# Minibinder substitutions against a Rheinheimera DUF6795 domain-containing protein

Target sequence: MFSWFKKYDVHLSPAVQGQVLLNGQPLVGAVVSRELNYDKEFVDKTTTDAKGHFSFTEKNIRSRKPGSLWEMRTRQVIVVHHNQQPYLLWYLTTSSIKPQQAVVQRLAALNCDLKDEEQDQVFANVETPHFPHGVVSICRWPD

Starting binder, 74 residues: MKYLKEAEDFLKENGIDLEEAIKKTKDDEKKAILWQLKYMLDDLENPSDKPWYEQFGKSRLKRLKKLAEEIKKQ

Predicted complex (target, then binder):
């Protein structure tokens, strides 16, 4: 029996909670888009509120792709648009189809200011310790 | 894909094989950074219908140039 008949629960993204500032002031009414790419592209959008806050719900799918002959990765991209300029809030590519503790924690607290530059952000990977999460983002996670 | 060609030209001019650099890298955190750079460059080879993806090509090229200095030290 070929494993490609089996369907899997594929976790594409945890719930997201964040805030967008511009020079310390809430960026109000800005469009935030989340792009999740696994076997196909899923895009959803929201807008920042009066305090610059935005959120997305958790996204999971059912897929036969984990059992296929093709190696699959999930790309997670979150972007805010201001004056027709995109700002990268989150970029991560992962081969995991399950929730990952550090990703859940960091996406629950995106603290972003458009004045900040993109940086490589490295988070410990509890599930696979030798493969830390490499995230590209303008956002910061204070210790 | 303007930034993809620039990234490819830069790698060739500097004799950098990104996959080989990843293999040589022993620091898990540095390796994770190099993998994400590779994934971002791979995205440029598989273009999205989202025009804003091209705008991220500039930041990806900047990251490549910074990391090239670290790779050469290895």
């Amino acid at each position: 029996m070929f494993s490609w008949f089996k369907k899997y629960d594929v976790h594409l993204s945890p719930a997201v909670q964040g805030q967008v500032l511009l020079n310390g002031q809430p960026l109000v009414g800005a469009v935030v888009s989340r792009e999740l790419n696994y076997d196909k592209e899923f895009v959803d959008k929201t807008t920042t509120d009066a305090k610059g806050h935005f959120s997305f719900t958790e996204k999971n799918i059912r897929s036969r792709k984990p059992g296929s002959l093709w190696e699959m990765r999930t790309r997670q991209v979150i972007v805010v648009h201001h004056n027709q300029q995109p700002y990268l809030l989150w970029y991560l590519t992962t081969s995991s189809i399950k929730p990952q503790q550090a990703v859940v924690q960091r996406l629950a607290a995106l603290n972003c200011d458009l004045k900040d530059e993109e940086q490589d952000q490295v988070f410990a990977n509890v599930e696979t310790p030798h493969f830390p999460h490499g995230v590209v983002s303008i956002c910061r996670w204070p210790d | 894909m303007k930034y993809l060609k620039e990234a490819e030209d830069f790698l060739k001019e500097n004799g950098i094989d990104l996959e080989e650099a990843i293999k040589k890298t022993k620091d898990d955190e540095k390796k994770a950074i190099l993998w994400q750079l590779k994934y971002m460059l791979d995205d440029l080879e598989n273009p999205s219908d989202k025009p804003w993806y091209e705008q991220f090509g500039k930041s990806r090229l900047k990251r490549l140039k910074k990391l090239a200095e670290e790779i050469k030290k290895q």

The site on the Rheinheimera protein consisted mostly of strands. It combined nonpolar and aromatic residues (Val79, Pro86, Leu88, Tyr91, Val122, Val136) with charged ones (Glu35, Glu41, Arg75, Glu118, Asp120). The binder's helix 3 ran from the target's Pro132 to its Tyr91 and Arg75, while helix 4 lay against the target's Val79, Pro86, Glu118 and Asp120. All structures and changes in binding described here were computed, and none was measured.

## Helix 3 and its neighbors on helix 4

The first mutant carried threonine in place of the binder's Asp28, valine in place of Met40, leucine in place of Gln55 and glutamate in place of Phe56. Predicted affinity decreased sharply, and no reliable complex emerged. The original residues had touched the target's His130, Pro132, Tyr91 and Pro86, among others. Putting a charge where Phe56 had covered the target's Val79, Pro86 and Leu88 was a plausible cause, though not an isolated one.

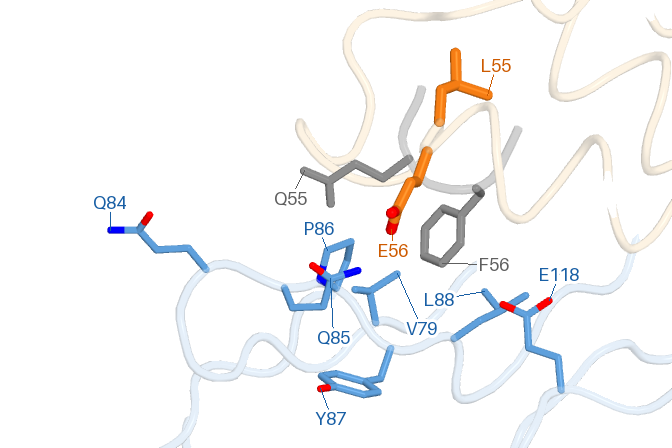
Glutamate in place of Phe56 and leucine in place of Gln55, overlaid on the earlier pose near the target's Val79, Pro86 and Leu88, with old side chains gray, new ones orange and target residues blue. Only one of the repeated predictions is pictured each time, with dashes for its possible hydrogen bonds; the description keeps to bonds found in a majority of the models.

Leucine in place of the binder's Glu29, with tyrosine in place of Gln36, ranked far lower than the start. Glu29 had rested on the target's Val122, and Gln36 had hydrogen-bonded to the target backbone at Thr93 and Gly134. A bulky ring may not have fitted so near that backbone, but the mutant's placement was too uncertain to tell.

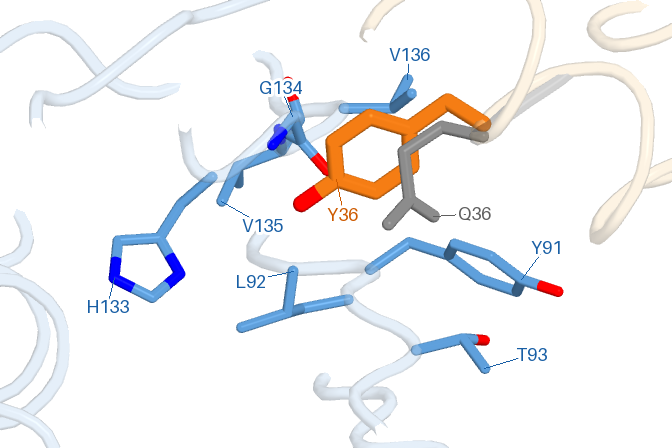
Tyrosine in place of Gln36, overlaid on the earlier pose beside the target's Thr93, Gly134 and Val136.

Valine in place of the binder's Glu29, with methionine in place of Tyr53, was expected to enhance affinity, and this became the best design so far. Valine kept the contact with the target's Val122, a suitably nonpolar partner, while neither residue at position 53 touched the target consistently. Elsewhere, the binder's Phe56 reached the target's Glu118, and Arg60 gained a salt bridge to the target's Asp120 and contact with Val136. Gln36 lost its hydrogen bond to the target's Gly134. Neither substitution could be credited alone.

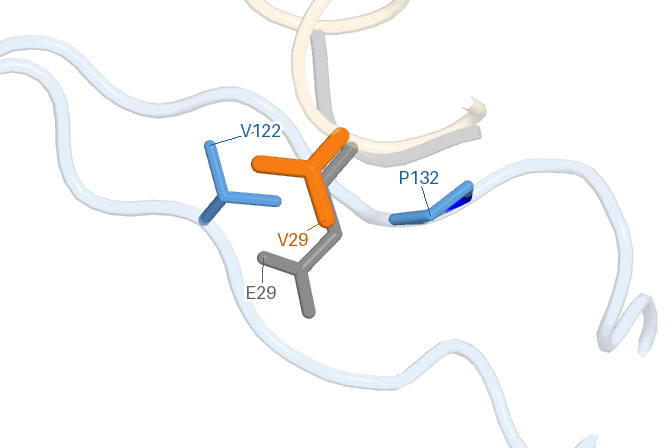
Valine in place of Glu29, with the target's Val122 and Pro132.

Glutamate in place of the binder's Gln55 was computed to be strongly unfavorable. Both side chains lay against the target's Pro86, and the only contact lost was between the binder's Phe56 and the target's Glu118. That hardly explained so large a drop. The added negative charge may have been costly on a face that already met acidic target residues.

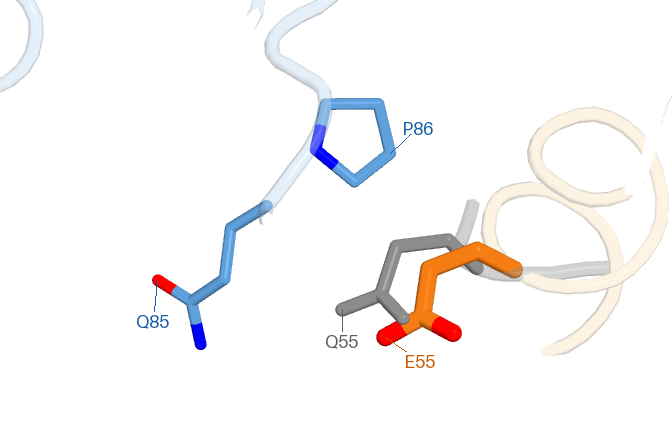
Glutamate in place of Gln55, beside the target's Gln85 and Pro86.

## Around the target's Tyr91 and Arg75

The next mutant had leucine in place of the binder's Ala32, glutamate in place of both Met40 and Asp43, and phenylalanine in place of Lys50. It ranked far below the best design so far and had no dependable pose. Ala32 had touched the target's Pro132, Met40 its Tyr91, and Asp43 both Tyr91 and Arg75. Lys50, in a loop, had formed a salt bridge with the target's Glu41. With so many contacts at stake, the cause remained open.

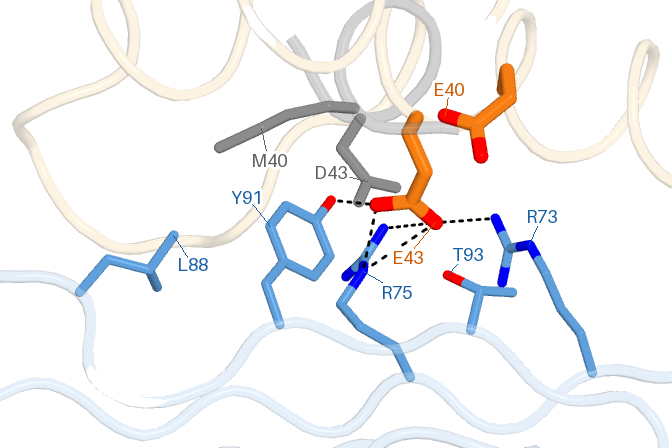
Glutamate in place of Asp43 and Met40, near the target's Arg75, Leu88 and Tyr91.

Glutamate in place of both Asp43 and Ser59 of the binder was expected to reduce affinity greatly. Glu43 kept the salt bridge to the target's Arg75 and the hydrogen bond to Tyr91, although the binder's Tyr39 lost its backbone hydrogen bond to Tyr91. Ser59 had hydrogen-bonded to the target's Glu118, whereas Glu59 brought a like charge up against it. That repulsion seemed the likelier problem.

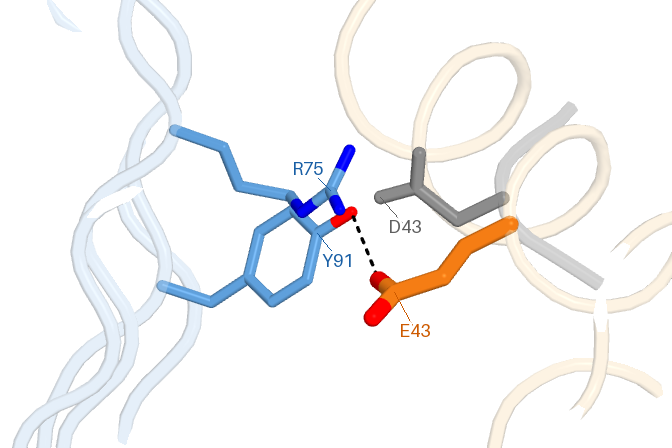
Glutamate in place of Asp43, with the target's Arg75 and Tyr91.

With aspartate in place of the binder's Met40, predicted affinity decreased steeply. Methionine had lain against the target's Tyr91 and shared a backbone hydrogen bond with it, but aspartate only grazed Tyr91 and Val136. The binder's Tyr39 lost its bond to Tyr91 too, and Phe56 and Arg60 lost contacts with the target's Glu118. A carboxylate held so close to the helix was probably a poor match for this nonpolar patch.

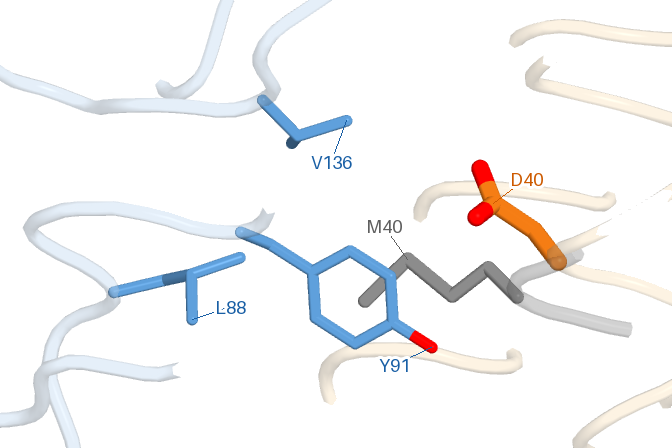
Aspartate in place of Met40, near the target's Leu88, Tyr91 and Val136.

## Helix 4 and the target's Pro86, Glu118 and Asp120

Another mutant combined isoleucine in place of the binder's Gln36 and Gln55, arginine in place of Lys50 and leucine in place of Arg60. It was expected to hurt binding badly and could not be placed with confidence. The glutamines had touched the target's Gly134, Val136 and Pro86, while Lys50 had paired with its Glu41 and Arg60 with its Glu118 and Asp120. Three polar side chains became nonpolar at once, but their separate effects were unknown.

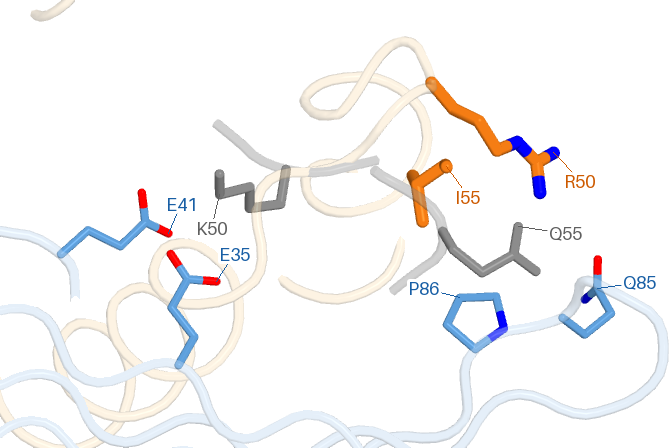
Arginine in place of Lys50 and isoleucine in place of Gln55, overlaid on the earlier pose near the target's Glu35, Glu41, Gln85 and Pro86.

Aspartate in place of the binder's Phe56 ranked far lower, with no trustworthy model of the complex. The ring had spread across the target's Pro86, Tyr87, Leu88 and Glu118. A short acid could hardly cover that surface and might have been repelled by Glu118. This agreed with the earlier mutant carrying glutamate here, and showed that changing this position alone was enough for a large predicted loss.

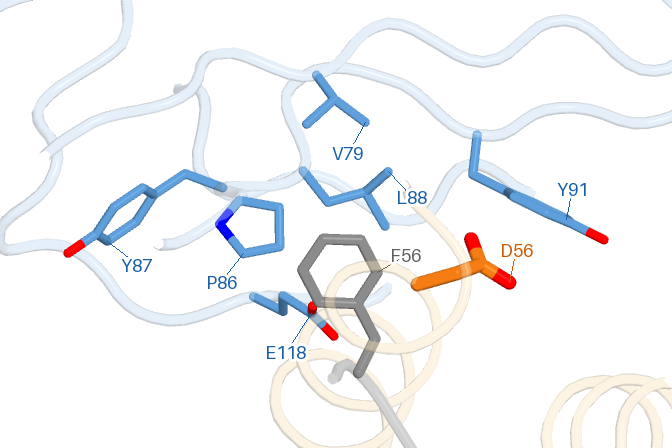
Aspartate in place of Phe56, overlaid on the earlier pose among the target's Pro86, Tyr87, Leu88 and Glu118.

Glutamate in place of both Asp28 and Arg63 of the binder was computed to be unfavorable. Glu28 kept only a faint version of aspartate's contact with the target's His130 and Pro132. At position 63, a salt bridge to the target's Asp120 gave way to two neighboring negative charges, a likely penalty. The binder's Tyr39 also lost its bond to the target's Tyr91, and Phe56 and Arg60 lost contacts with Glu118.

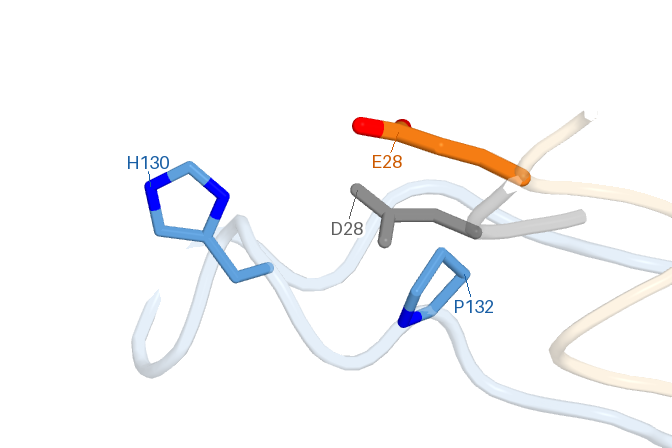
Glutamate in place of Asp28, with the target's His130 and Pro132.

Aspartate in place of the binder's Met40, now with phenylalanine in place of Arg60, was expected to reduce affinity severely. Asp40 gave up methionine's contacts with the target's Tyr91 and sat near the like charge of Asp120. Phe60 found no lasting partner where arginine had bridged to the target's Glu118 and Asp120. New contacts, including the binder's Phe56 on the target's Tyr91, evidently did not compensate. Aspartate alone had already caused a large drop, so the cost of Phe60 was unclear.

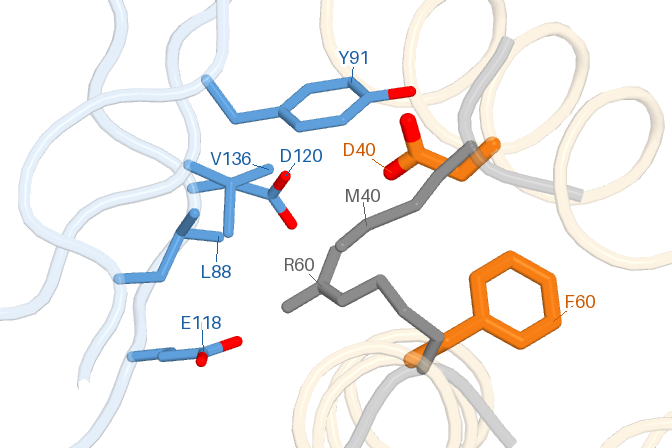
Aspartate in place of Met40 and phenylalanine in place of Arg60, near the target's Tyr91, Glu118, Asp120 and Val136.

## The binder's loop and the helix 3 face

Predicted affinity decreased with proline in place of the binder's Asp28 and arginine in place of Lys50. Proline kept the target's Pro132 but lost His130. Lysine had touched the target's Glu35 and paired with Glu41, whereas arginine ended up near the positive Arg75. The binder's Asp49 also came close to the target's Glu41. Although lysine and arginine share a charge, the exchange appeared to leave the loop's charges poorly matched.

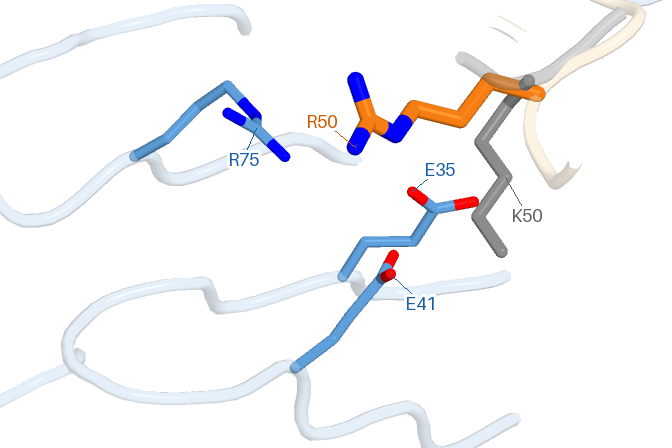
Arginine in place of Lys50, with the target's Glu35, Glu41 and Arg75.

Glutamate in place of the binder's Val29 and Met40, together with serine in place of Lys50 and Arg60, ranked higher and was carried forward as the best design so far. The restored Glu29 still met the target's Val122. Glu40 lay against the target's Tyr91, perhaps because it was longer than aspartate, though the backbone hydrogen bonds from positions 39 and 40 were lost. Ser50 traded the salt bridge with the target's Glu41 for a hydrogen bond to Glu35, and Ser60 made no stable contact. The contacts did not explain the gain, but the salt bridges at 50 and 60 were evidently dispensable in this combination.

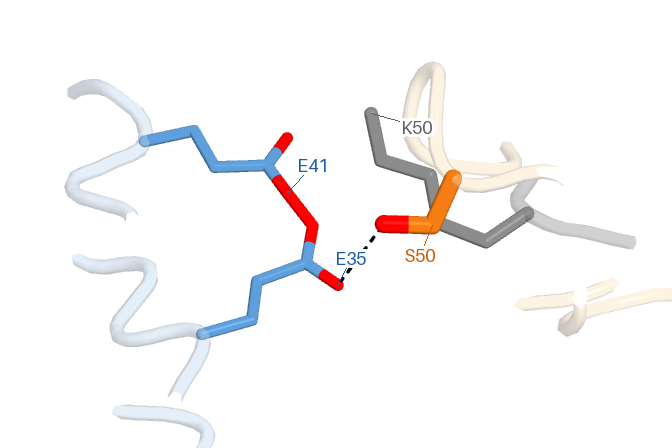
Serine in place of Lys50, with the target's Glu35 and Glu41.

Methionine in place of the binder's Ala32, with glycine in place of Ser48, was computed to be highly unfavorable. Methionine added the target's Phe131 to the existing Pro132 contact, but the binder's Gln36 lost its hold on the target's Thr93 and Gly134. The larger side chain may have nudged helix 3 out of position. Glycine also removed Ser48's hydrogen bond to the target's Glu35, so either substitution could have been responsible.

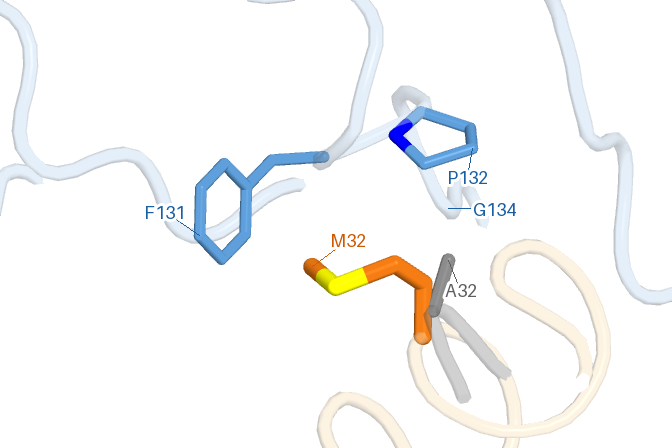
Methionine in place of Ala32, near the target's Phe131, Pro132 and Gly134.

Proline in place of the binder's Glu29 was expected to hurt binding greatly, and no convincing pose remained. Glutamate and valine had both sat against the target's Val122, so charge was unlikely to be the issue. Proline restricts the backbone and lacks an amide hydrogen, and it may have distorted this part of helix 3.

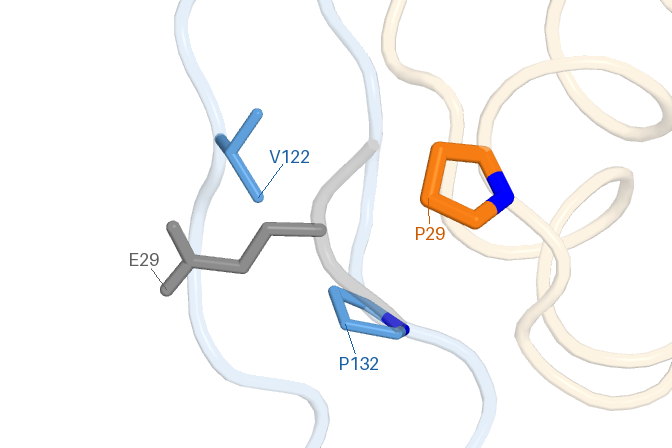
Proline in place of Glu29, overlaid on the earlier pose near the target's Val122 and Pro132.

With alanine in place of the binder's Glu40, predicted affinity increased, giving a new best design so far. Alanine still touched the target's Tyr91, and the backbone hydrogen bonds from binder positions 39 and 40 returned. The binder's Phe56 also reached Tyr91, while Asp28 lost a hydrogen bond to the target's His130. A small, uncharged, helix-favoring residue probably let both helices settle around the tyrosine.

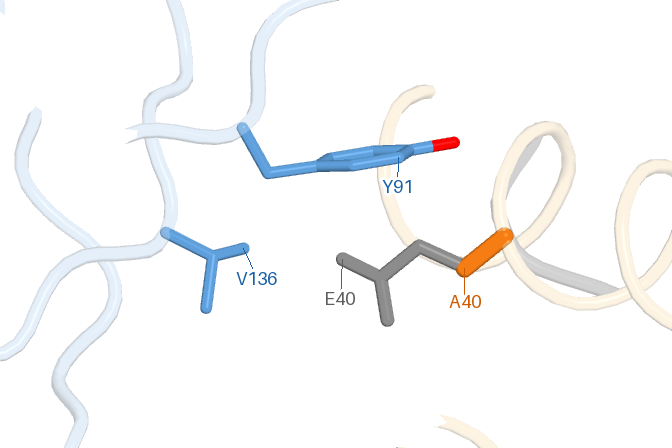
Alanine in place of Glu40, with the target's Tyr91 and Val136.

A further mutant had lysine in place of the binder's Ser50 and Ser60, alanine in place of Gly57 and methionine in place of Leu67. It ranked much lower. Lys50 exchanged serine's hydrogen bond to the target's Glu35 for a salt bridge to Glu41, and Lys60 gained one to Asp120. Positions 57 and 67 had little or no target contact before or after. Meanwhile, the binder's Asp28, Gln36 and Tyr39 lost contacts with the target's His130, Thr93 and Tyr91, respectively. The disturbance along helix 3 may have outweighed the new charge pairs.

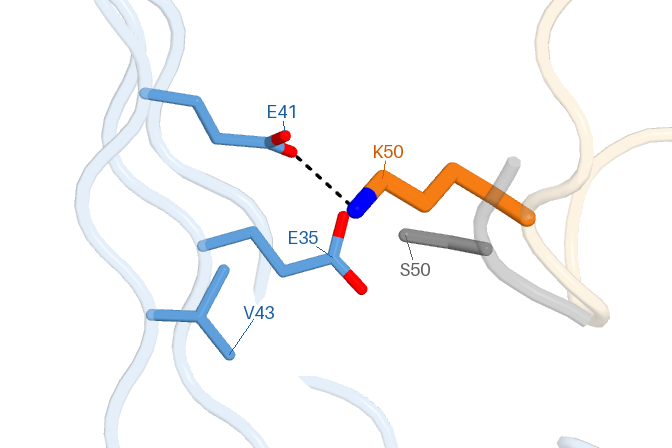
Lysine in place of Ser50, near the target's Glu35, Glu41 and Val43.

## The whole interface

The best design overall was the Ala40 mutant, which ranked far higher than the start and had a confidently predicted interface. It retained alanine in place of Met40, serine in place of Lys50 and Arg60, and methionine in place of Tyr53.

Its sequence: MKYLKEAEDFLKENGIDLEEAIKKTKDDEKKAILWQLKYALDDLENPSDSPWMEQFGKSSLKRLKKLAEEIKKQ

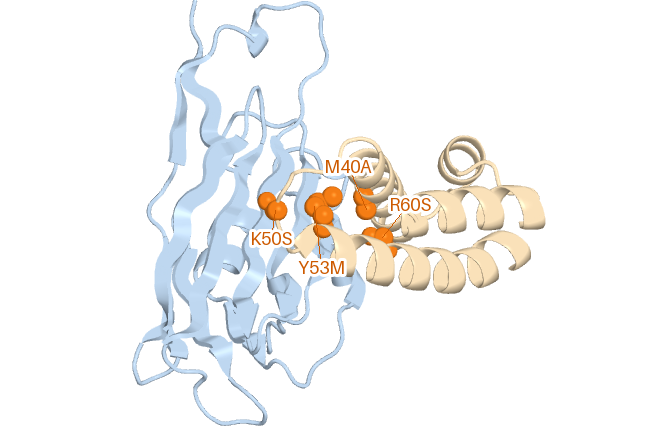
The whole final complex, with the target pale blue, the binder pale orange and side chains that differ from the start as orange spheres.

The predictions favored a binder centered on the target's Tyr91 and the nonpolar surface beside it. Phe56 supplied an aromatic ring against Leu88 and Tyr91, and Trp52, never varied, covered Val77, Val79 and Pro86. At binder position 40, alanine was preferred to glutamate and methionine to aspartate, pointing to an uncharged residue. At 55, neutral glutamine suited the target's Gln85 and Pro86.

Around that center, the favored design paired Asp43 with the target's Arg75, Arg63 with Asp120, Ser59 with Glu118, Ser50 with Glu35 and Gln36 with the Thr93 backbone. It kept a small Ala32 against the target's Pro132. Support for these choices was weaker, since they were varied only in combination.

The clearest things to avoid in the binder were aspartate at 40 or 56, glutamate at 55 and proline at 29. Combined mutants also argued against acids facing the target's Glu118 and Asp120, and against bulk at binder positions 32 and 36. Extra salt bridges were no guarantee of higher predicted affinity.